# Side-chain swaps in an antibody Fv directed at a Cro/C1-type helix-turn-helix domain

A phenylalanine, the only one in the target sequence, sat near the start of a helix in the middle of the binding site, with a leucine beside it and a lysine one turn further on. The target was a Cro/C1-type helix-turn-helix domain protein, and the binder was an antibody Fv. All structures and effects on binding were predicted by computation, and none was measured.

Target sequence: MTTTYKKARLRAKLKLADASEIIGIDEKDLGRIEKGIVKPSLFILKRMAYKYRVTTDYLLGVQL

Starting design: VH: EVQLVQSGAEVKKPGSSVKVSCKASGYTLNSYAISWVRQAPGQGLEWMGVIVPIKGITNYAQKFQGRVTITADESTSTAYMELSSLRSEDTAVYYCARDSLSIDDSEIYWGQGTLVTVSS VL: NFMLTQPHSVSESPGKTVTISCTRSSGSIGIFGVQWYQQRPGSAPTTVIYENNKRQSGVPDRFSGSIDSSSNSASLTISGLKTEDEADYYCQSSGITNGDQVFGGGTKLTVL

Residues were numbered sequentially along each chain, without an antibody numbering scheme. Each candidate was made from the best design so far and compared with it.

## Heavy-chain Lys55 to Tyr and light-chain Phe32 to Gly

The first candidate had tyrosine in place of heavy-chain Lys55, which lay against target Val62, and glycine in place of light-chain Phe32, which covered target Ile25 and Ile44. The predicted outcome for binding was a decline. No reliable pose emerged, so neither swap could be singled out.

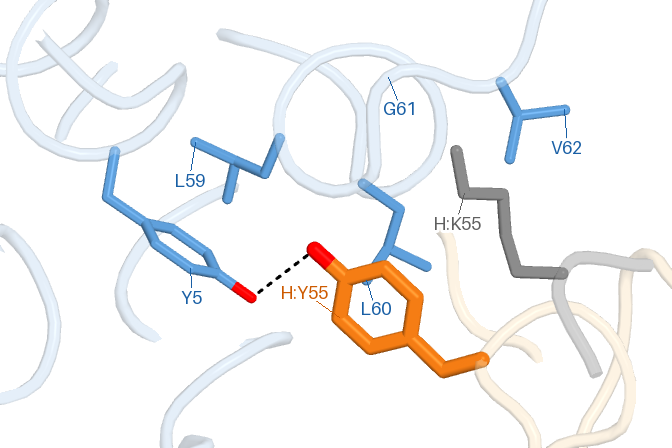
Tyrosine in place of heavy-chain Lys55, with the old side chain gray, the new one orange, and target residues, including Leu60, Gly61 and Val62, blue. Each close-up shows one of several predicted models, with close polar atoms joined by dashes; only those that persist from model to model count as bonds in the text.

## Light-chain Ile31 to Trp and Gly33 to Tyr

The light chain received tryptophan in place of Ile31, which rested on target Gly24, and tyrosine in place of Gly33, which grazed target Phe43. The prediction was for a worse binder. The complex could not be modelled with confidence; two large rings may have crowded the loop.

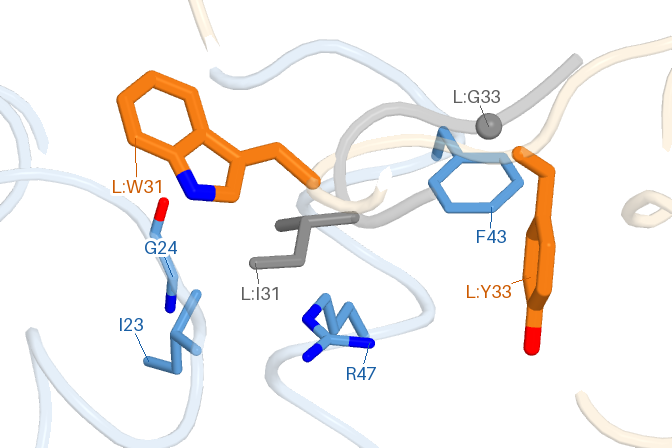
Tryptophan and tyrosine in place of light-chain Ile31 and Gly33, overlaid on the earlier pose near target Ile23, Gly24, Phe43 and Arg47.

## Light-chain Ile31 to Phe and Thr97 to Ser

Binding was evaluated for phenylalanine in place of light-chain Ile31, which touched target Gly24, together with serine in place of light-chain Thr97, which brushed target Lys39, Pro40 and Ser41. The pair was predicted to help, and both swaps were carried forward.

The new ring reached target Gly24, Ile25, Phe43, Ile44 and Arg47, taking over the two isoleucines from light-chain Phe32. The serine remained peripheral, while light-chain Ile96 gained a backbone hydrogen bond to target Ser41. Fuller coverage of a largely nonpolar patch was a plausible reason, although this comparison did not separate the swaps.

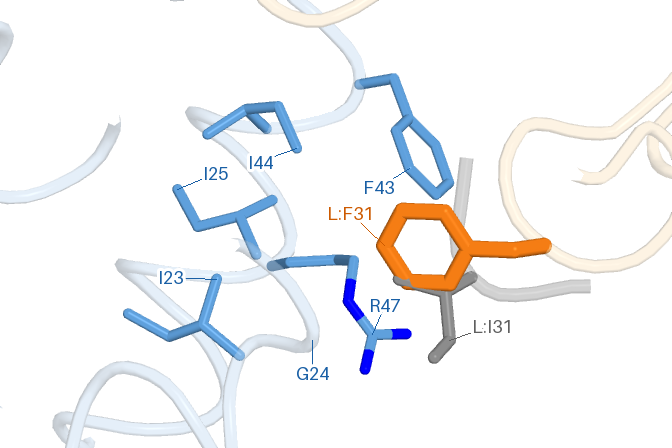
Phenylalanine in place of light-chain Ile31, with target Ile23, Gly24, Ile25, Phe43, Ile44 and Arg47.

## Heavy-chain Asp99 to Trp

Tryptophan was put in place of heavy-chain Asp99, a CDR-H3 residue lying against target Leu42. The predicted outcome for binding was a large improvement, and the swap was kept.

The tryptophan met the same leucine. Nearby, heavy-chain Ser100 and Ser102 gained backbone hydrogen bonds to target Lys46, and heavy-chain Leu101 settled against target Thr56. An indole probably suited the leucine better than a carboxylate, which is costly to remove from water, and it may also have steadied the loop.

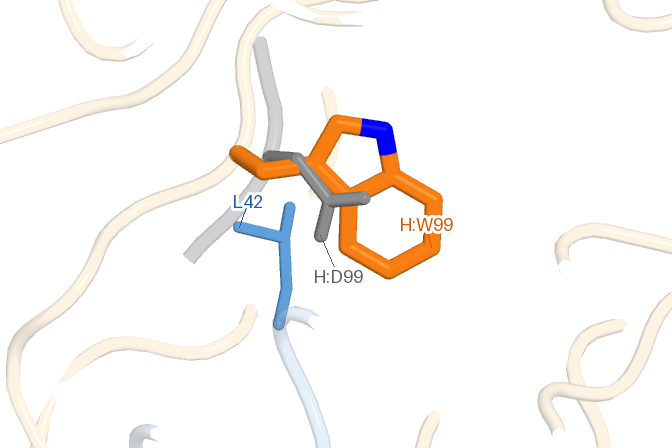
Tryptophan in place of heavy-chain Asp99, beside target Leu42.

## Light-chain Phe31 to Lys

This candidate had lysine in place of light-chain Phe31, then in contact with target Ile23, Gly24, Phe43 and Arg47. It was computed to be a worse binder. Of those partners the lysine kept only Gly24, suggesting that a flexible, positive side chain covered the patch poorly, particularly so near an arginine.

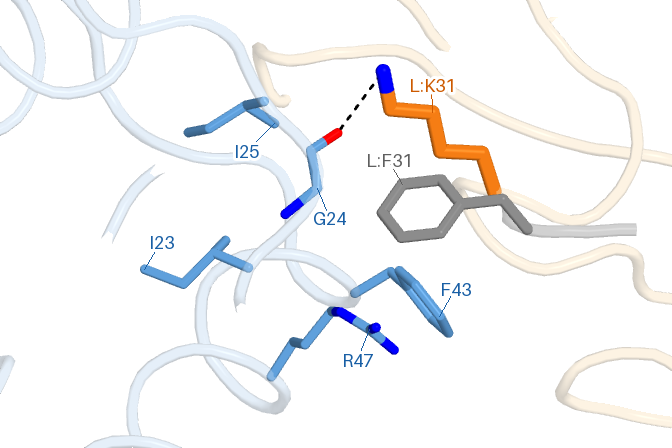
Lysine in place of light-chain Phe31, with target Ile23, Gly24, Ile25, Phe43 and Arg47.

## Light-chain Gly95 to Arg

Arginine was evaluated in place of light-chain Gly95, whose backbone hydrogen-bonded to target Ser41. The swap was predicted to hurt binding greatly. That bond survived, and the loss of heavy-chain Ile57's contact with target Leu60 hardly explained so large an effect. The CDR-L3 loop may have depended on glycine's small size or backbone freedom.

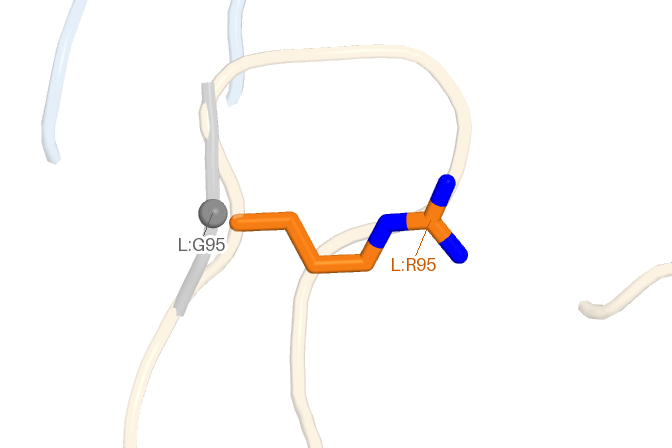
Arginine in place of light-chain Gly95, with no target residue near enough to be drawn.

## Heavy-chain Ser106 to Ala

Alanine was put in place of heavy-chain Ser106, which hydrogen-bonded to target Lys46. The expected result was a decline in binding. Lacking a hydroxyl, the alanine only skimmed the lysine, and heavy-chain Ser102 also lost its backbone bond to it. The serine probably helped organize several polar groups around that charge.

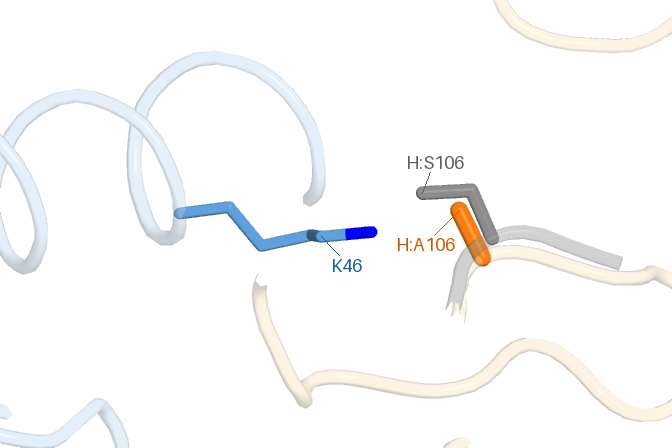
Alanine in place of heavy-chain Ser106, beside target Lys46.

## Heavy-chain Asn59 to Val and Ser100 to Arg

The heavy chain received valine in place of Asn59, which had no consistent target contact, and arginine in place of Ser100, whose backbone bonded to target Lys46. The prediction was for a much worse binder, with no dependable pose. Repulsion between the arginine and the lysine was possible, but the valine could also have been responsible.

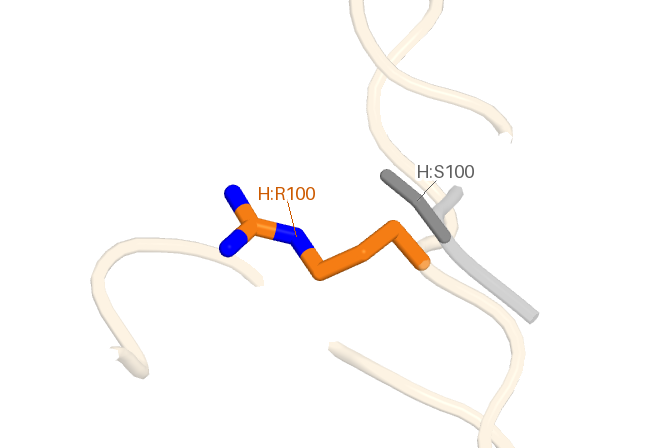
Arginine in place of heavy-chain Ser100, with no target residue close enough to appear.

## Light-chain Asp100 to Gly

Binding was evaluated for glycine in place of light-chain Asp100, which leaned on target Ser41. The swap was predicted to hurt. The glycine made no lasting target contact, and light-chain Phe31 lost target Ile23 amid other shifts. The aspartate may have supported the surrounding loops as well as touching the target.

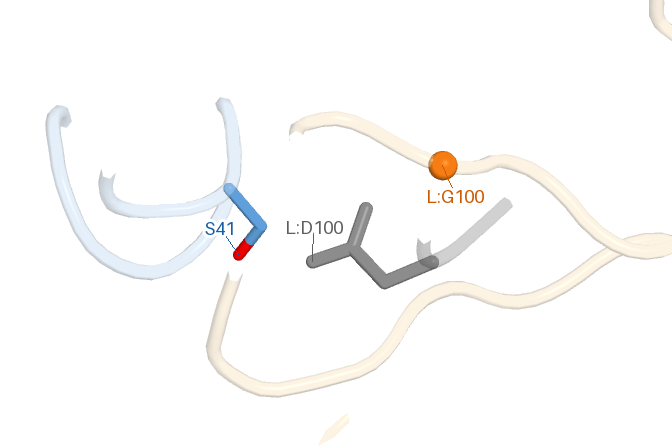
Glycine in place of light-chain Asp100, with target Ser41.

## Light-chain Asn98 to Leu

Leucine was put in place of light-chain Asn98, which hydrogen-bonded to the backbone of target Lys39 through both its backbone and its side chain. The predicted outcome for binding was an improvement, and this became the best design so far.

The leucine preserved the bond between backbones and nestled against target Lys39, Ser41 and Leu42. Among other adjustments, heavy-chain Leu101 reached target Leu42 and heavy-chain Ile103 reached target Ala49. Nonpolar enclosure of the target leucine apparently outweighed the lost side-chain hydrogen bond.

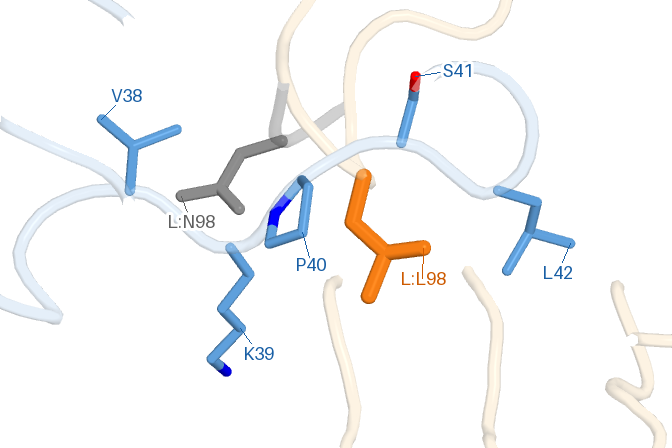
Leucine in place of light-chain Asn98, along target Val38 through Leu42.

## Heavy-chain Lys55 to Arg and light-chain Ser94 to Arg

This candidate had arginine in place of both heavy-chain Lys55, which contacted target Val62, and light-chain Ser94, which grazed target Ser41 and Phe43. It was computed to be a far worse binder. With no trustworthy pose, the contacts could not explain the result or assign it to either swap.

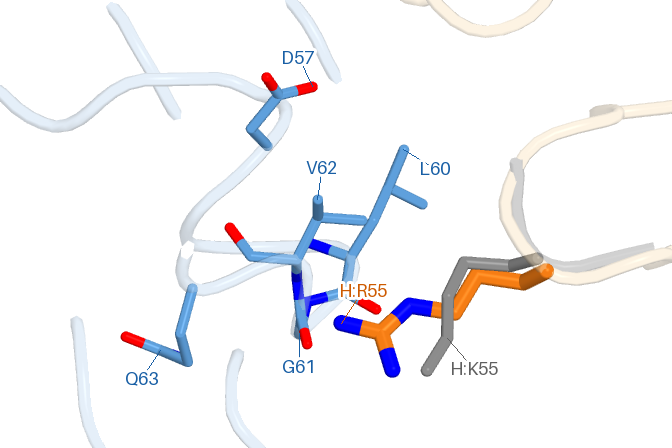
Arginine in place of heavy-chain Lys55, overlaid on the earlier pose near target Asp57 and Leu60 through Gln63.

## Light-chain Leu98 to Gly

Glycine was evaluated in place of light-chain Leu98, which touched target Lys39, Ser41 and Leu42. The swap hurt predicted binding. The backbone bond to target Lys39 persisted while the side-chain contacts disappeared, supporting the inference that the leucine contributed through its packing.

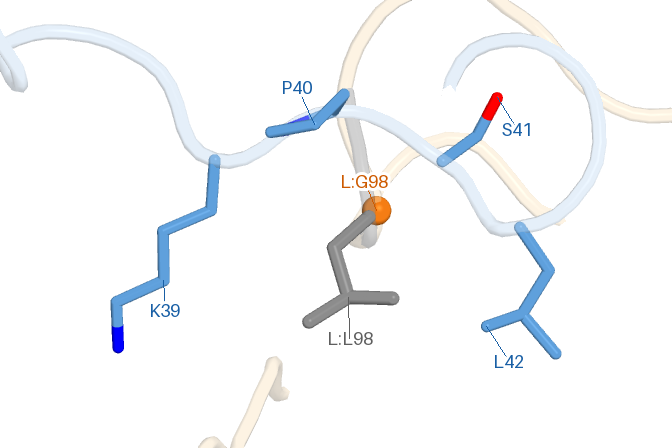
Glycine in place of light-chain Leu98, with target Lys39 through Leu42.

## Heavy-chain Ile57 to Pro and light-chain Phe32 to Lys

Proline was put in place of heavy-chain Ile57, which lay on target Lys39, and lysine in place of light-chain Phe32, which now rested on target Phe43. The predicted outcome for binding was a steep decline.

The proline kept its contact, but the new lysine scarcely reached target Phe43. Heavy-chain Ser102 and Asp105 lost their backbone bonds to target Lys46, although light-chain Glu51 gained a salt bridge to it. Lost aromatic packing, backbone strain from proline, or both could have been the cause.

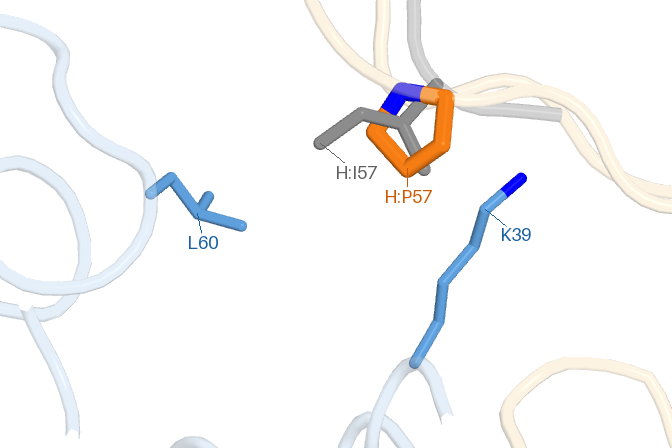
Proline in place of heavy-chain Ile57, with target Lys39 and Leu60.

## Light-chain Gly95 to Ile

This candidate had isoleucine in place of light-chain Gly95, a backbone hydrogen-bond partner of target Ser41. It was predicted to be a much worse binder and could not be placed reliably on the target. Charged and nonpolar replacements had now fared alike, suggesting that the loop had little tolerance for a bulky side chain here.

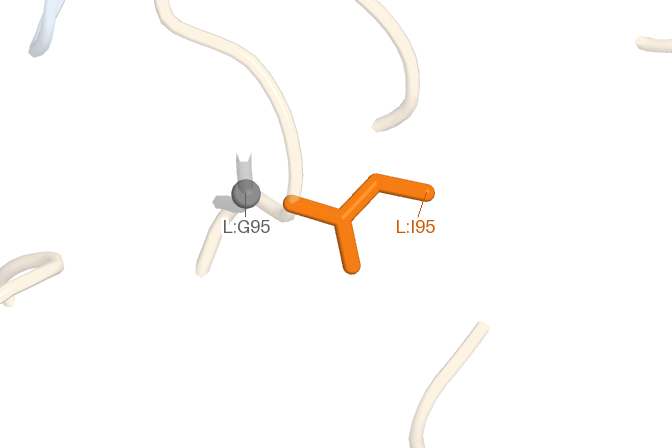
Isoleucine in place of light-chain Gly95, overlaid on the earlier pose, with no target residue near enough to be drawn.

## Light-chain Phe32 to Pro

Binding was evaluated for proline in place of light-chain Phe32, whose ring met target Phe43. The swap was predicted to hurt severely. The proline still met that residue, and only the contact of light-chain Leu98 with target Ser41 was lost, leaving the size of the effect unexplained. Proline may have distorted CDR-L1 or substituted poorly for an aromatic ring.

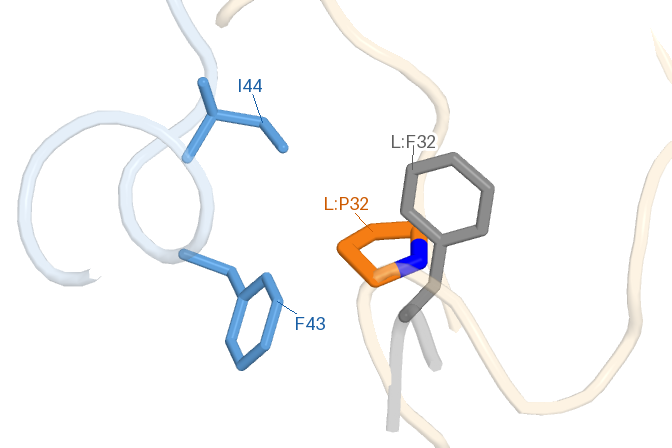
Proline in place of light-chain Phe32, with target Phe43 and Ile44.

## Light-chain Phe31 to Ile

The original isoleucine was restored in place of light-chain Phe31, which spanned target Ile23, Gly24, Ile25, Phe43, Ile44 and Arg47. The modelled outcome for binding was a decline. The isoleucine reached only target Gly24 and Arg47, and heavy-chain backbone bonds to target Lys39 and Lys46 were lost. This reversal isolated a benefit of phenylalanine, probably arising from its broad, flat surface.

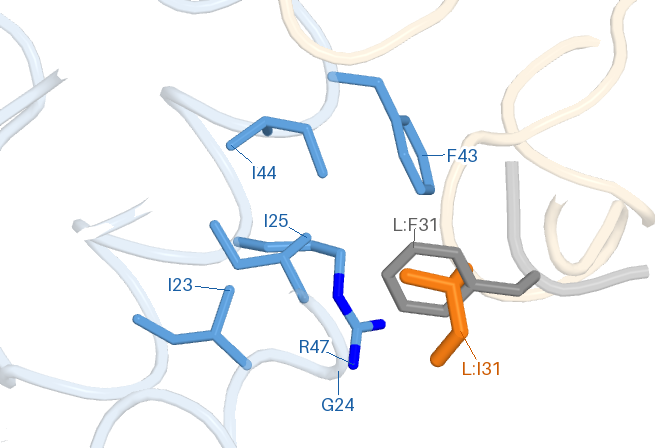
Isoleucine in place of light-chain Phe31, with target Ile23 through Ile25, Phe43, Ile44 and Arg47.

## Light-chain Ser97 to Thr

The original threonine was restored in place of light-chain Ser97, which lightly touched target Val38 through Ser41. The change was predicted to be about neutral and was not kept. The threonine gained packing against target Val38, but either small hydroxyl-bearing residue seemed to serve.

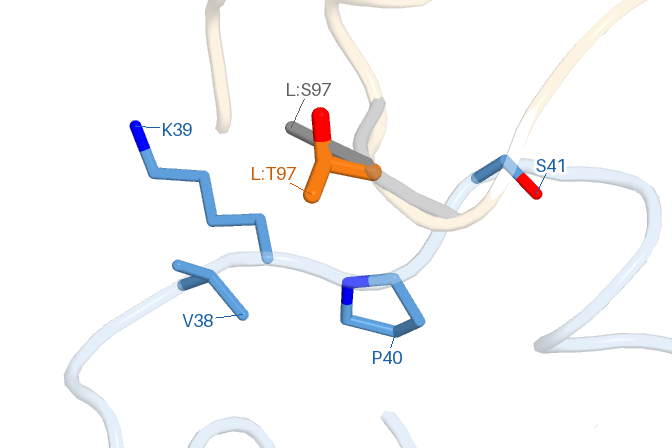
Threonine in place of light-chain Ser97, with target Val38 through Ser41.

## The final design and the preferences of the target

The best design overall carried heavy-chain Trp99 and light-chain Phe31, Ser97 and Leu98. It was predicted to bind far better than the starting design, and its interface was modelled with confidence.

Final design: VH: EVQLVQSGAEVKKPGSSVKVSCKASGYTLNSYAISWVRQAPGQGLEWMGVIVPIKGITNYAQKFQGRVTITADESTSTAYMELSSLRSEDTAVYYCARWSLSIDDSEIYWGQGTLVTVSS VL: NFMLTQPHSVSESPGKTVTISCTRSSGSIGFFGVQWYQQRPGSAPTTVIYENNKRQSGVPDRFSGSIDSSSNSASLTISGLKTEDEADYYCQSSGISLGDQVFGGGTKLTVL

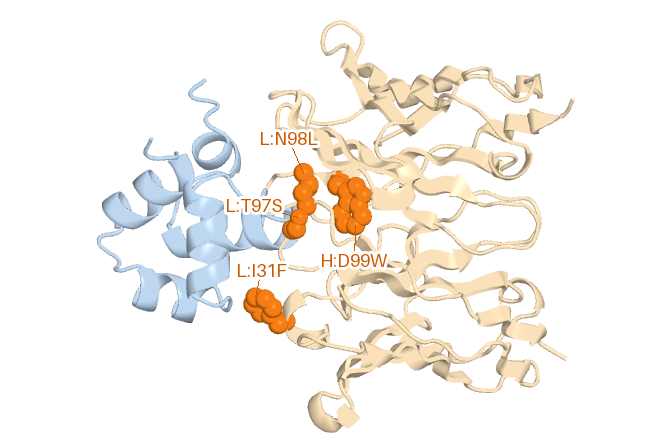
The whole final complex, with the target pale blue, the binder pale orange, and side chains that differ from the start as orange spheres.

The predictions favored nonpolar cover around target Leu42 and Phe43. Tryptophan at heavy-chain position 99 and leucine at light-chain position 98 flanked the former. Phenylalanines at light-chain positions 31 and 32 met the latter, with the first extending to target Ile23 through Ile25.

They also favored preserving the polar anchors. Target Lys46 was held by the hydroxyl of heavy-chain Ser106 and the backbones of heavy-chain Ser100, Ser102 and Asp105. Target Lys39 and Ser41 were held by the CDR-L3 backbone, where light-chain Gly95 and Asp100 were best retained and position 97 accepted serine or threonine.

The swaps to avoid, on these predictions, were bulky residues at light-chain position 95, proline at light-chain position 32, lysine or isoleucine at light-chain position 31, and truncation of heavy-chain Ser106 or light-chain Leu98 or Asp100. Every candidate that introduced lysine or arginine was predicted to bind worse, although several carried a second swap, so charge alone was not established as the cause.